A tryptophan lies on one of the strands of this binding site, offering a broad aromatic surface among lysines, arginines and an aspartate. The target is a PEGA domain-containing protein from Candidatus Scalindua sp., and its partner is a 70-residue minibinder.

Target sequence: MNKKNYFYVILLIGSIFLNGCRTMQLYTGDRLPREEVAIIKTNMESWFRNTWISEIDGKPVGIMNTKVEVLPGAHTLRIKVKDSEFAQPVYVGVDTISFEAEAGHIYRVDGKVKRVEAVTWVIDEETNAPVTRGRKMQLEDSK

Starting binder: MEKEDTYIYEKNGDKYTLYVWDNGDDDDDNRYFVLITKNRKGGPVDYDDDVDYYFSSEEELEKLEKKLKQ

In silico complex, binder last:
């Protein structure tokens, strides 16, 4: 590989990082101003979190979609949970949670894993307050 | 869920917010869901993990609230 090819690879990687806001638009039409939509963080890029969102309103969220813009109003999240504190055994769970999103706000799913059960809730990052009650789920051995 | 109540208290110089959700089911041992967040300036939300998430009665909630306000 010569220096010219290596240079283009570095440039390409760099431009990907500069455009690294992987924000999916979950509504049709032109992108709306930031203050007219809500953002849902999917936790797909978080190595230290045991919960992430696999679907929003029945639509799959890809591994590269770390933020999803949605219209204000009610949304339903499909949430996956794992016990990632240790390598073995891995326990997993799936649940759904619904909440009311406000324009200009950012939301995420938080939760706590205790042995083979988990509790999850939605946090509004603008207020640092939960906007749902906790949902308890049982985790199962992935094997 | 019918109600969300909030209380703010201080413990060891830190502010905490207690959130309570009541599902209204007298027969449910998990009638009340409780979440306690530790308020931080500009940082991620932190939680008080020493407290159970579920309670069955208002009497148990009052005990928790009194314990937290010490």
């Amino acid at each position: 590989m010569n220096k010219k090819n290596y240079f283009y690879v570095i440039l390409l990687i760099g431009s990907i990082f500069l455009n690294g806001c992987r924000t999916m638009q979950l509504y049709t039409g032109d992108r709306l101003p930031r203050e007219e939509v809500a953002i849902i963080k999917t936790n797909m890029e978080s190595w230290f979190r045991n919960t992430w969102i696999s679907e929003i309103d029945g639509k799959p969220v890809g591994i590269m979609n770390t933020k999803v813009e949605v219209l204000p109003g009610a949304h339903t999240l499909r949430i996956k949970v794992k016990d990632s504190e240790f390598a073995q055994p891995v326990y997993v769970g799936v649940d759904t949670i619904s909440f009311e999103a406000e324009a200009g706000h950012i939301y995420r799913v938080d939760g706590k894993v205790k042995r083979v059960e988990a509790v999850t809730w939605v946090i509004d990052e603008e207020t640092n307050a939960p906007v749902t009650r906790g949902r308890k789920m049982q985790l199962e051995d992935s094997k | 869920m019918e109600k969300e109540d909030t209380y703010i208290y201080e413990k060891n110089g830190d502010k905490y917010t207690l959130y309570v959700w009541d599902n209204g089911d007298d027969d449910d041992d998990n009638r009340y869901f409780v979440l306690i967040t530790k308020n931080r300036k500009g940082g991620p939300v932190d939680y008080d993990d020493d407290v159970d998430y579920y309670f069955s009665s208002e009497e148990e909630l009052e005990k928790l609230e009194k314990k937290l306000k010490q």

Every structure here, and every gain, loss or tie, is a computational estimate rather than a measurement. Residues numbered above 100 belong to the target, and all others named belong to the binder.

At the start, the binder's Leu35, Tyr47 and Tyr53 surround that tryptophan, Trp121, while Tyr19, Trp21 and Phe33 cover the target's stretch from Ala129 to Gly134. Each candidate is made from the current lead, the best design so far.

## Candidate 1: position 31

The Arg31 to Leu form is predicted to perform on a par with the starting design. The loop arginine only grazes the target's Arg133, and leucine makes no lasting contact. Asp26 and the Asn23 backbone pick up polar contacts with Arg133, without net benefit, so Arg31 stays.

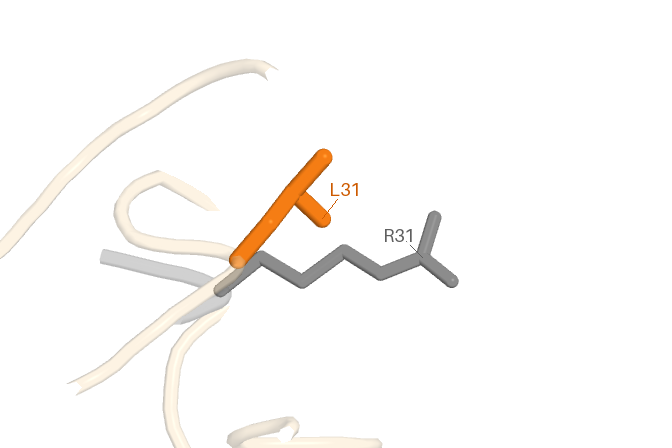
Arg31 to Leu, with the old side chain gray and the new one orange; target residues, blue in close-ups, are too distant to appear here. Here and below, any dashes link polar atoms that lie close in one sampled model; a bond that most other predictions lack is treated as absent in the text.

## Candidate 2: position 47

The binder bearing Tyr47 to Ala underperforms the current lead in the model. This loop tyrosine rests against the target's Asp110 and Trp121 and hydrogen-bonds to both. With alanine the binder cannot be placed reliably, suggesting that the interface, as it stands, depends on those contacts.

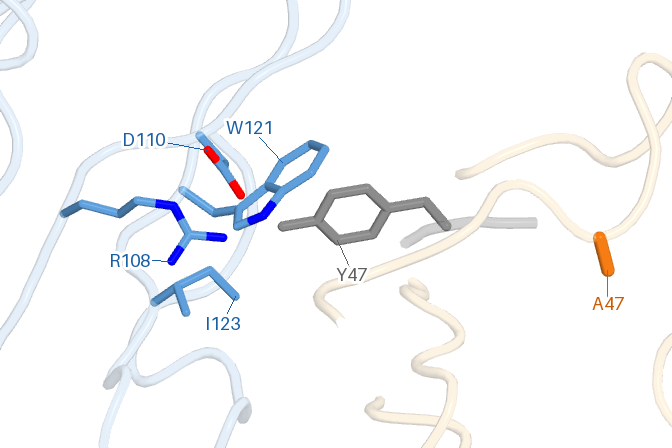
Tyr47 to Ala, overlaid on the earlier pose, beside the target's Arg108, Asp110, Trp121 and Ile123.

## Candidate 3: position 19

Given Tyr19 to Arg, the variant is expected to fall short of the current lead. Tyrosine, on the binder's second strand, covers the target's Ala129 and Pro130, whereas arginine leaves the binding arrangement uncertain. A flexible, charged chain is probably a poor cover for this nonpolar patch.

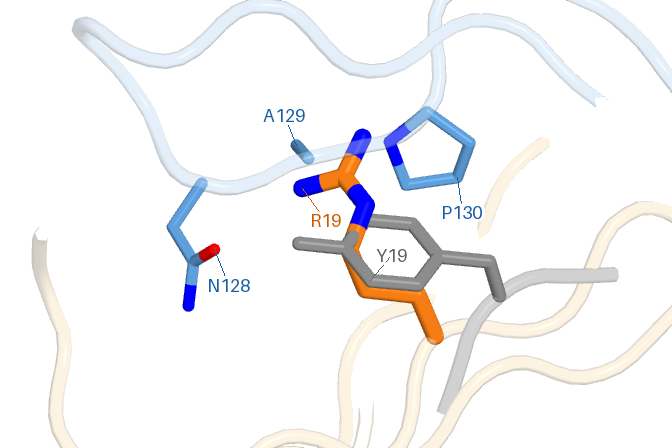
Tyr19 to Arg near the target's Asn128, Ala129 and Pro130.

## Candidate 4: position 21

Against the target, the Trp21 to Tyr form is computed to do worse than the current lead. Tryptophan, also on the second strand, lies against Thr132 and Arg133. Tyrosine yields no dependable complex, so an aromatic ring alone is apparently not enough.

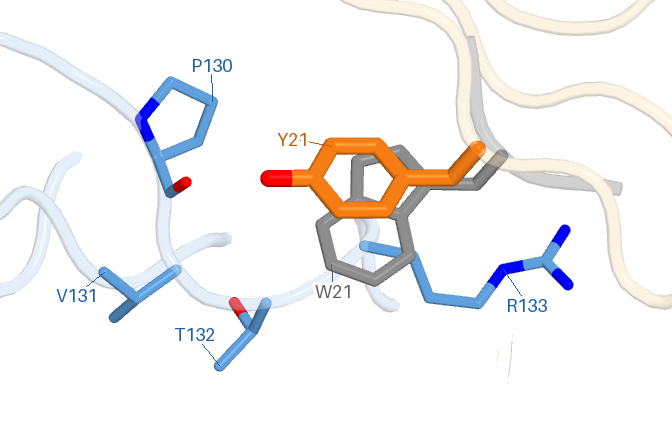
Trp21 to Tyr beside target residues Pro130 through Arg133.

## Candidate 5: position 21

The binder bearing Trp21 to Phe is predicted to outperform the current lead, and replaces it. Phenylalanine keeps the contacts with Thr132 and Arg133 and adds Pro130 and Val131. Elsewhere, Phe33 reaches Trp121, and the Arg31 backbone hydrogen-bonds to Arg133. Tyrosine differs from phenylalanine only by a hydroxyl, so this spot seems to prefer a compact ring with no polar group.

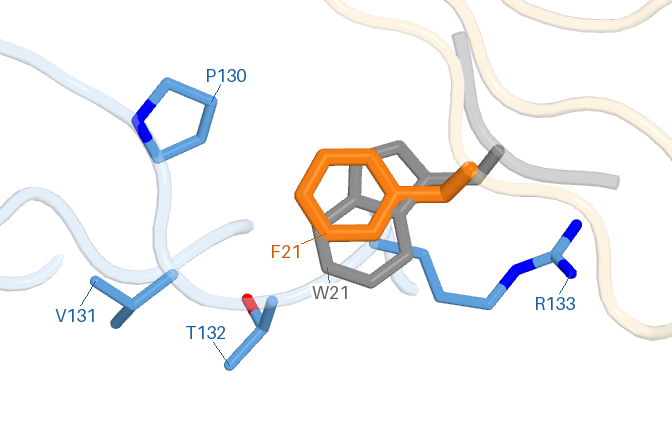
Trp21 to Phe beside target residues Pro130 through Arg133.

## Candidate 6: position 48

Given Asp48 to Tyr, the variant is expected to surpass the current lead, and the substitution is carried forward. Neither residue makes steady contact with the target from this loop position, so the contacts do not explain the gain.

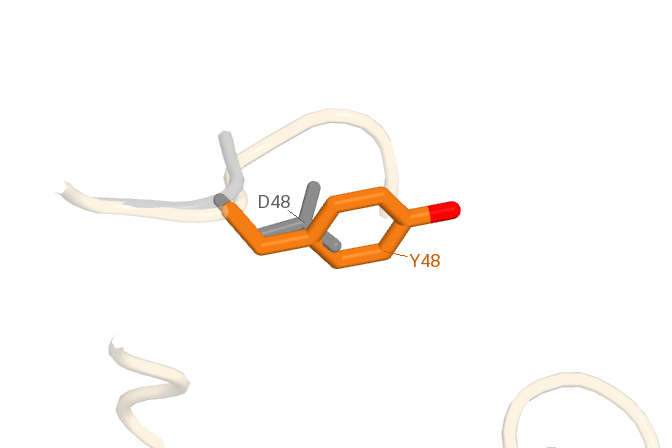
Asp48 to Tyr, with no target residue near enough to draw.

## Candidate 7: position 31

The Arg31 to Gln form is modelled as performing far worse than the current lead. Its backbone hydrogen bond to the target's Arg133 disappears, along with Glu2's salt bridge to Arg133 and Phe21's contact with Val131. New contacts from Asn23 and Phe33 do not compensate. Arginine may support the loop shape behind that backbone bond, which had not yet formed when leucine was tolerated.

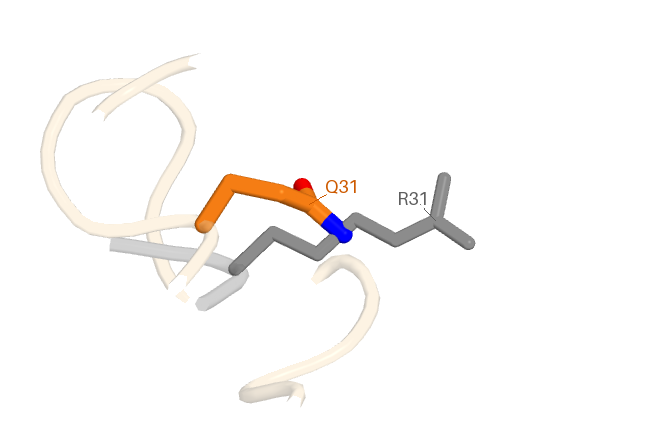
Arg31 to Gln, with no target residue within drawing range.

## Candidate 8: positions 31 and 47

The binder bearing Arg31 to Gly and Tyr47 to Thr is predicted to underperform the current lead by a wide margin. In the lead, Arg31 bonds to Arg133 and Tyr47 touches Asp110, Trp121 and Ile123; the variant finds no convincing placement. The damage cannot be assigned to either substitution alone.

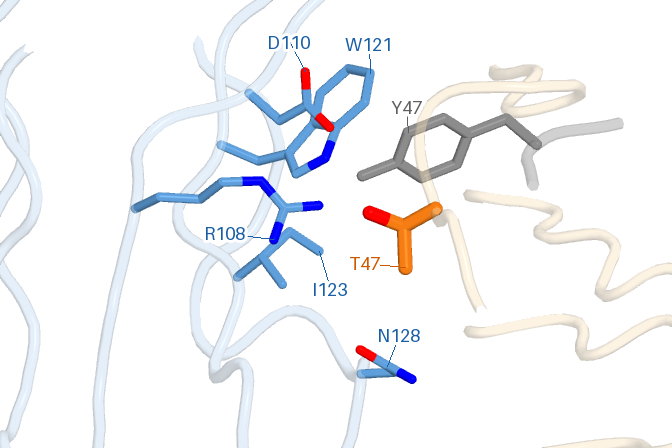
Tyr47 to Thr, overlaid on the earlier pose, near the target's Arg108, Asp110, Trp121 and Ile123.

## Candidate 9: position 35

Given Leu35 to Ile, the variant is expected to fall far short of the current lead. Both isomers contact the target's Trp121 and Pro130 from the third strand. However, Arg31 loses its bond to Arg133 and Tyr54 leaves Val119, even as Phe33 and Asp49 gain contacts. Isoleucine branches closer to the backbone, which may shift how the binder's sheet sits.

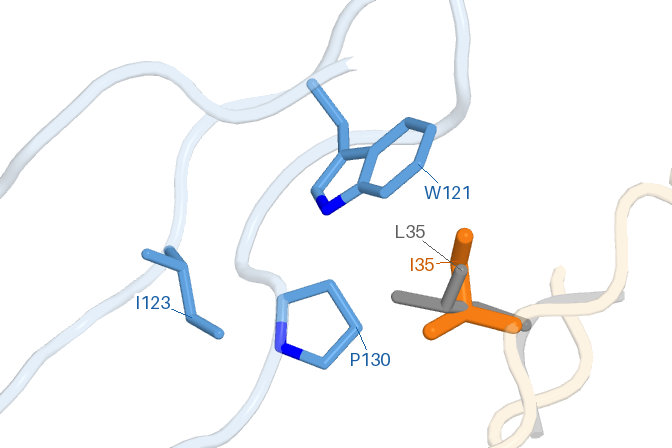
Leu35 to Ile with the target's Trp121, Ile123 and Pro130.

## Candidate 10: position 53

The Tyr53 to Gln form performs worse than the current lead in the prediction. Tyrosine, on the fourth strand, presses against the target's Lys112 and Trp121. Glutamine merely brushes these and Val119, and Asp49's salt bridge to Lys112 is lost. The ring likely supplies a packing surface that a slender amide cannot.

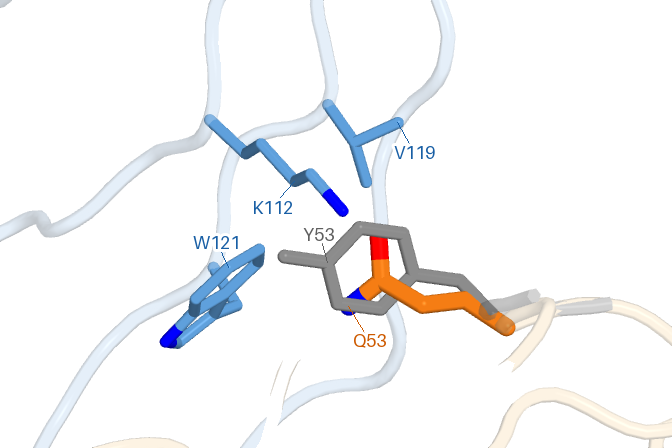
Tyr53 to Gln with the target's Lys112, Val119 and Trp121.

## Candidate 11: positions 46 and 52

The binder bearing Asp46 to Asn and Asp52 to Tyr is computed to outperform the current lead, and both substitutions are kept. Loop position 46 has no stable contact before or after. Position 52, on the fourth strand, goes from having none to lying against Lys112, Lys114, Val119 and Trp121. A ring suits these nonpolar surfaces and lysine stems, though its contribution is not isolated.

The surroundings also rearrange. Tyr47 trades Asp110 for Arg108, Tyr19 hydrogen-bonds to the Asn128 backbone, and Asn30 bonds to Lys136.

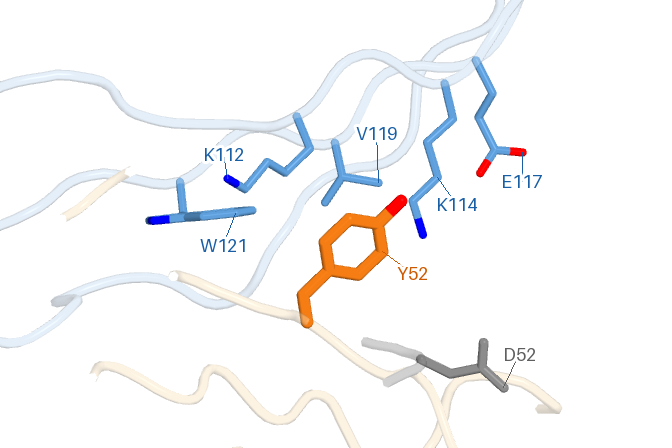
Asp52 to Tyr, with the old binder overlaid on the new pose, among the target's Lys112, Lys114, Glu117, Val119 and Trp121.

## Candidate 12: position 23

Given Asn23 to Gln, the variant is expected to bind much less well than the current lead. The loop asparagine only skims the target's Arg133, yet one extra methylene leaves no trustworthy pose. So light a contact does not account for the loss.

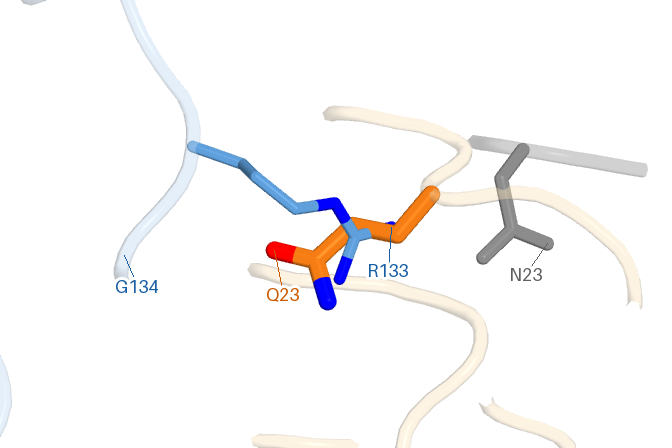
Asn23 to Gln, overlaid on the earlier pose, near the target's Arg133 and Gly134.

## Candidate 13: position 47

The Tyr47 to Trp form is predicted to perform about as well as the current lead, and is not adopted. Tyrosine now rests on Arg108 and hydrogen-bonds to it and Asn128. Tryptophan makes only glancing contact with Asp110 and Lys112, and Val45 slips off Asn128. The tie suggests that the tyrosine's contacts now matter less.

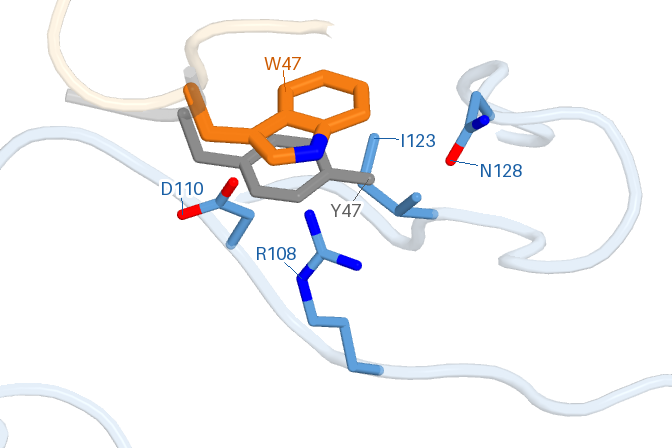
Tyr47 to Trp with the target's Arg108, Asp110, Ile123 and Asn128.

## Candidate 14: position 47

The binder bearing Tyr47 to Pro outperforms the current lead in the model and takes its place. Tyrosine's contacts with Arg108 and Asn128 give way to a backbone hydrogen bond to Lys112, while Tyr19 loses its bond to Asn128. Proline restricts the backbone and may hold the loop's carbonyls toward the lysine. Alanine and threonine were tried before Tyr52 covered Trp121, when Tyr47 was perhaps harder to spare.

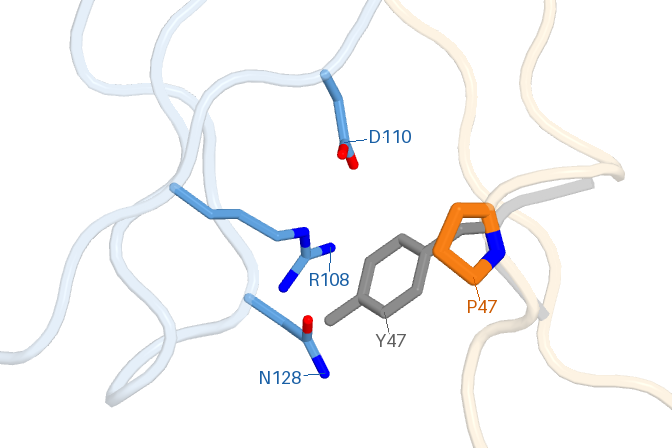
Tyr47 to Pro with the target's Arg108, Asp110 and Asn128.

## Candidate 15: position 45

Given Val45 to Tyr, the variant is expected to roughly equal the current lead. The larger loop residue turns a faint touch on the target's Asn128 into packing, but covering this polar side chain appears to add little. Valine stays.

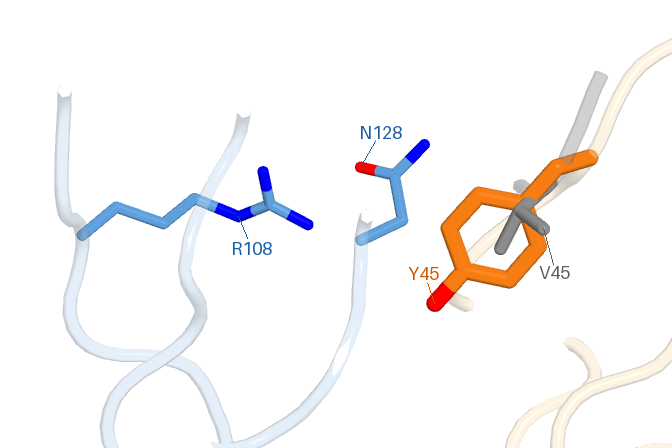
Val45 to Tyr near the target's Arg108 and Asn128.

## Candidate 16: position 54

The Tyr54 to Leu form is computed to perform on a par with the current lead, which is retained. From the fourth strand, tyrosine contacts Val119 and Lys136 and hydrogen-bonds to the Gly134 backbone. Leucine keeps only the Lys136 packing, and Asn30's bond to that lysine goes too, so the lost contacts seem dispensable.

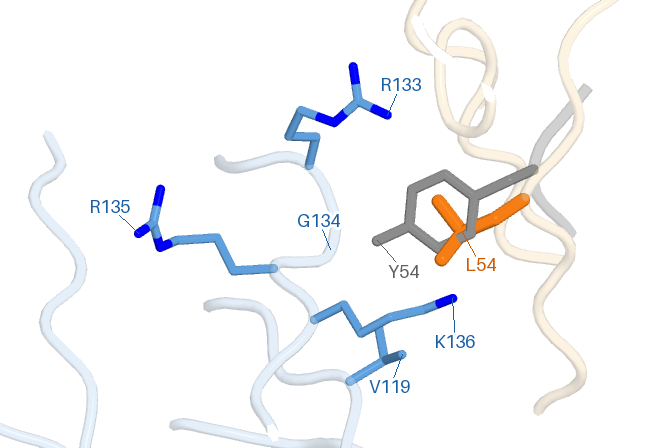
Tyr54 to Leu with the target's Val119 and Arg133 through Lys136.

## Candidate 17: position 23

The binder bearing Asn23 to Gln, now alongside Pro47, is predicted to underperform the current lead severely. Where asparagine hardly reaches Arg133, glutamine lies against it and forms a hydrogen bond, and Tyr19 regains its bond to Asn128. Yet Asn30 and Arg31 lose their backbone bonds to Arg133, and Phe21 loses Val131. The longer side chain plausibly disrupts a better arrangement around the arginine.

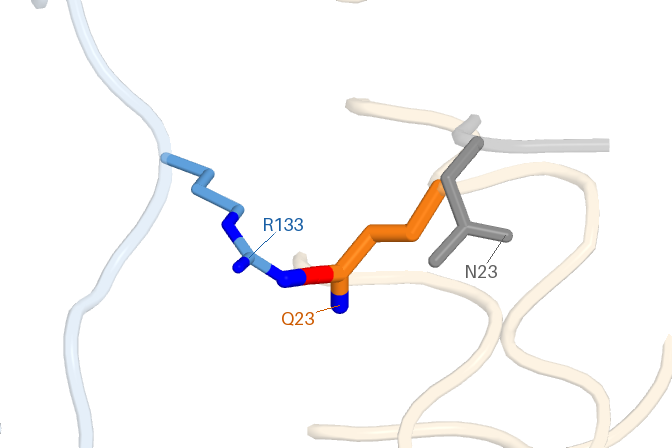
Asn23 to Gln beside the target's Arg133.

## What the predictions favor

The best design overall is candidate 14, which carries Trp21 to Phe, Asp46 to Asn, Tyr47 to Pro, Asp48 to Tyr and Asp52 to Tyr. It is predicted to bind far better than the start, with a confidently modelled interface.

Final binder: MEKEDTYIYEKNGDKYTLYVFDNGDDDDDNRYFVLITKNRKGGPVNPYDDVYYYFSSEEELEKLEKKLKQ

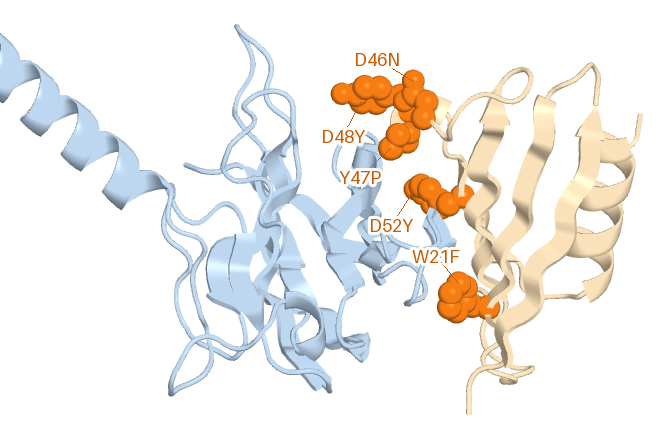
The final complex, with the target pale blue, the binder pale orange and side chains that differ from the start as orange spheres.

The predictions favor a largely aromatic face on the binder's strands. Tyr19 and Phe21 cover the target's Ala129 to Arg133, with phenylalanine preferred over tryptophan and tyrosine at 21. Phe33, Leu35 and Tyr52 gather around Trp121, and position 54 accepts tyrosine or leucine against Lys136.

Around that face, they favor loops that offer backbone hydrogen bonds to the target's basic side chains. Pro47, Tyr48 and Asp50 engage Lys112, although Asp50 sits near the like-charged Asp110. Asn30 and Arg31 engage Arg133, supported by a salt bridge from Glu2.

The models argue against arginine at 19, isoleucine at 35, and glutamine at 23, 31 or 53. Even conservative substitutions can be costly, and the large predicted losses that still yield a pose all give up the backbone bond from position 31 to the target's Arg133.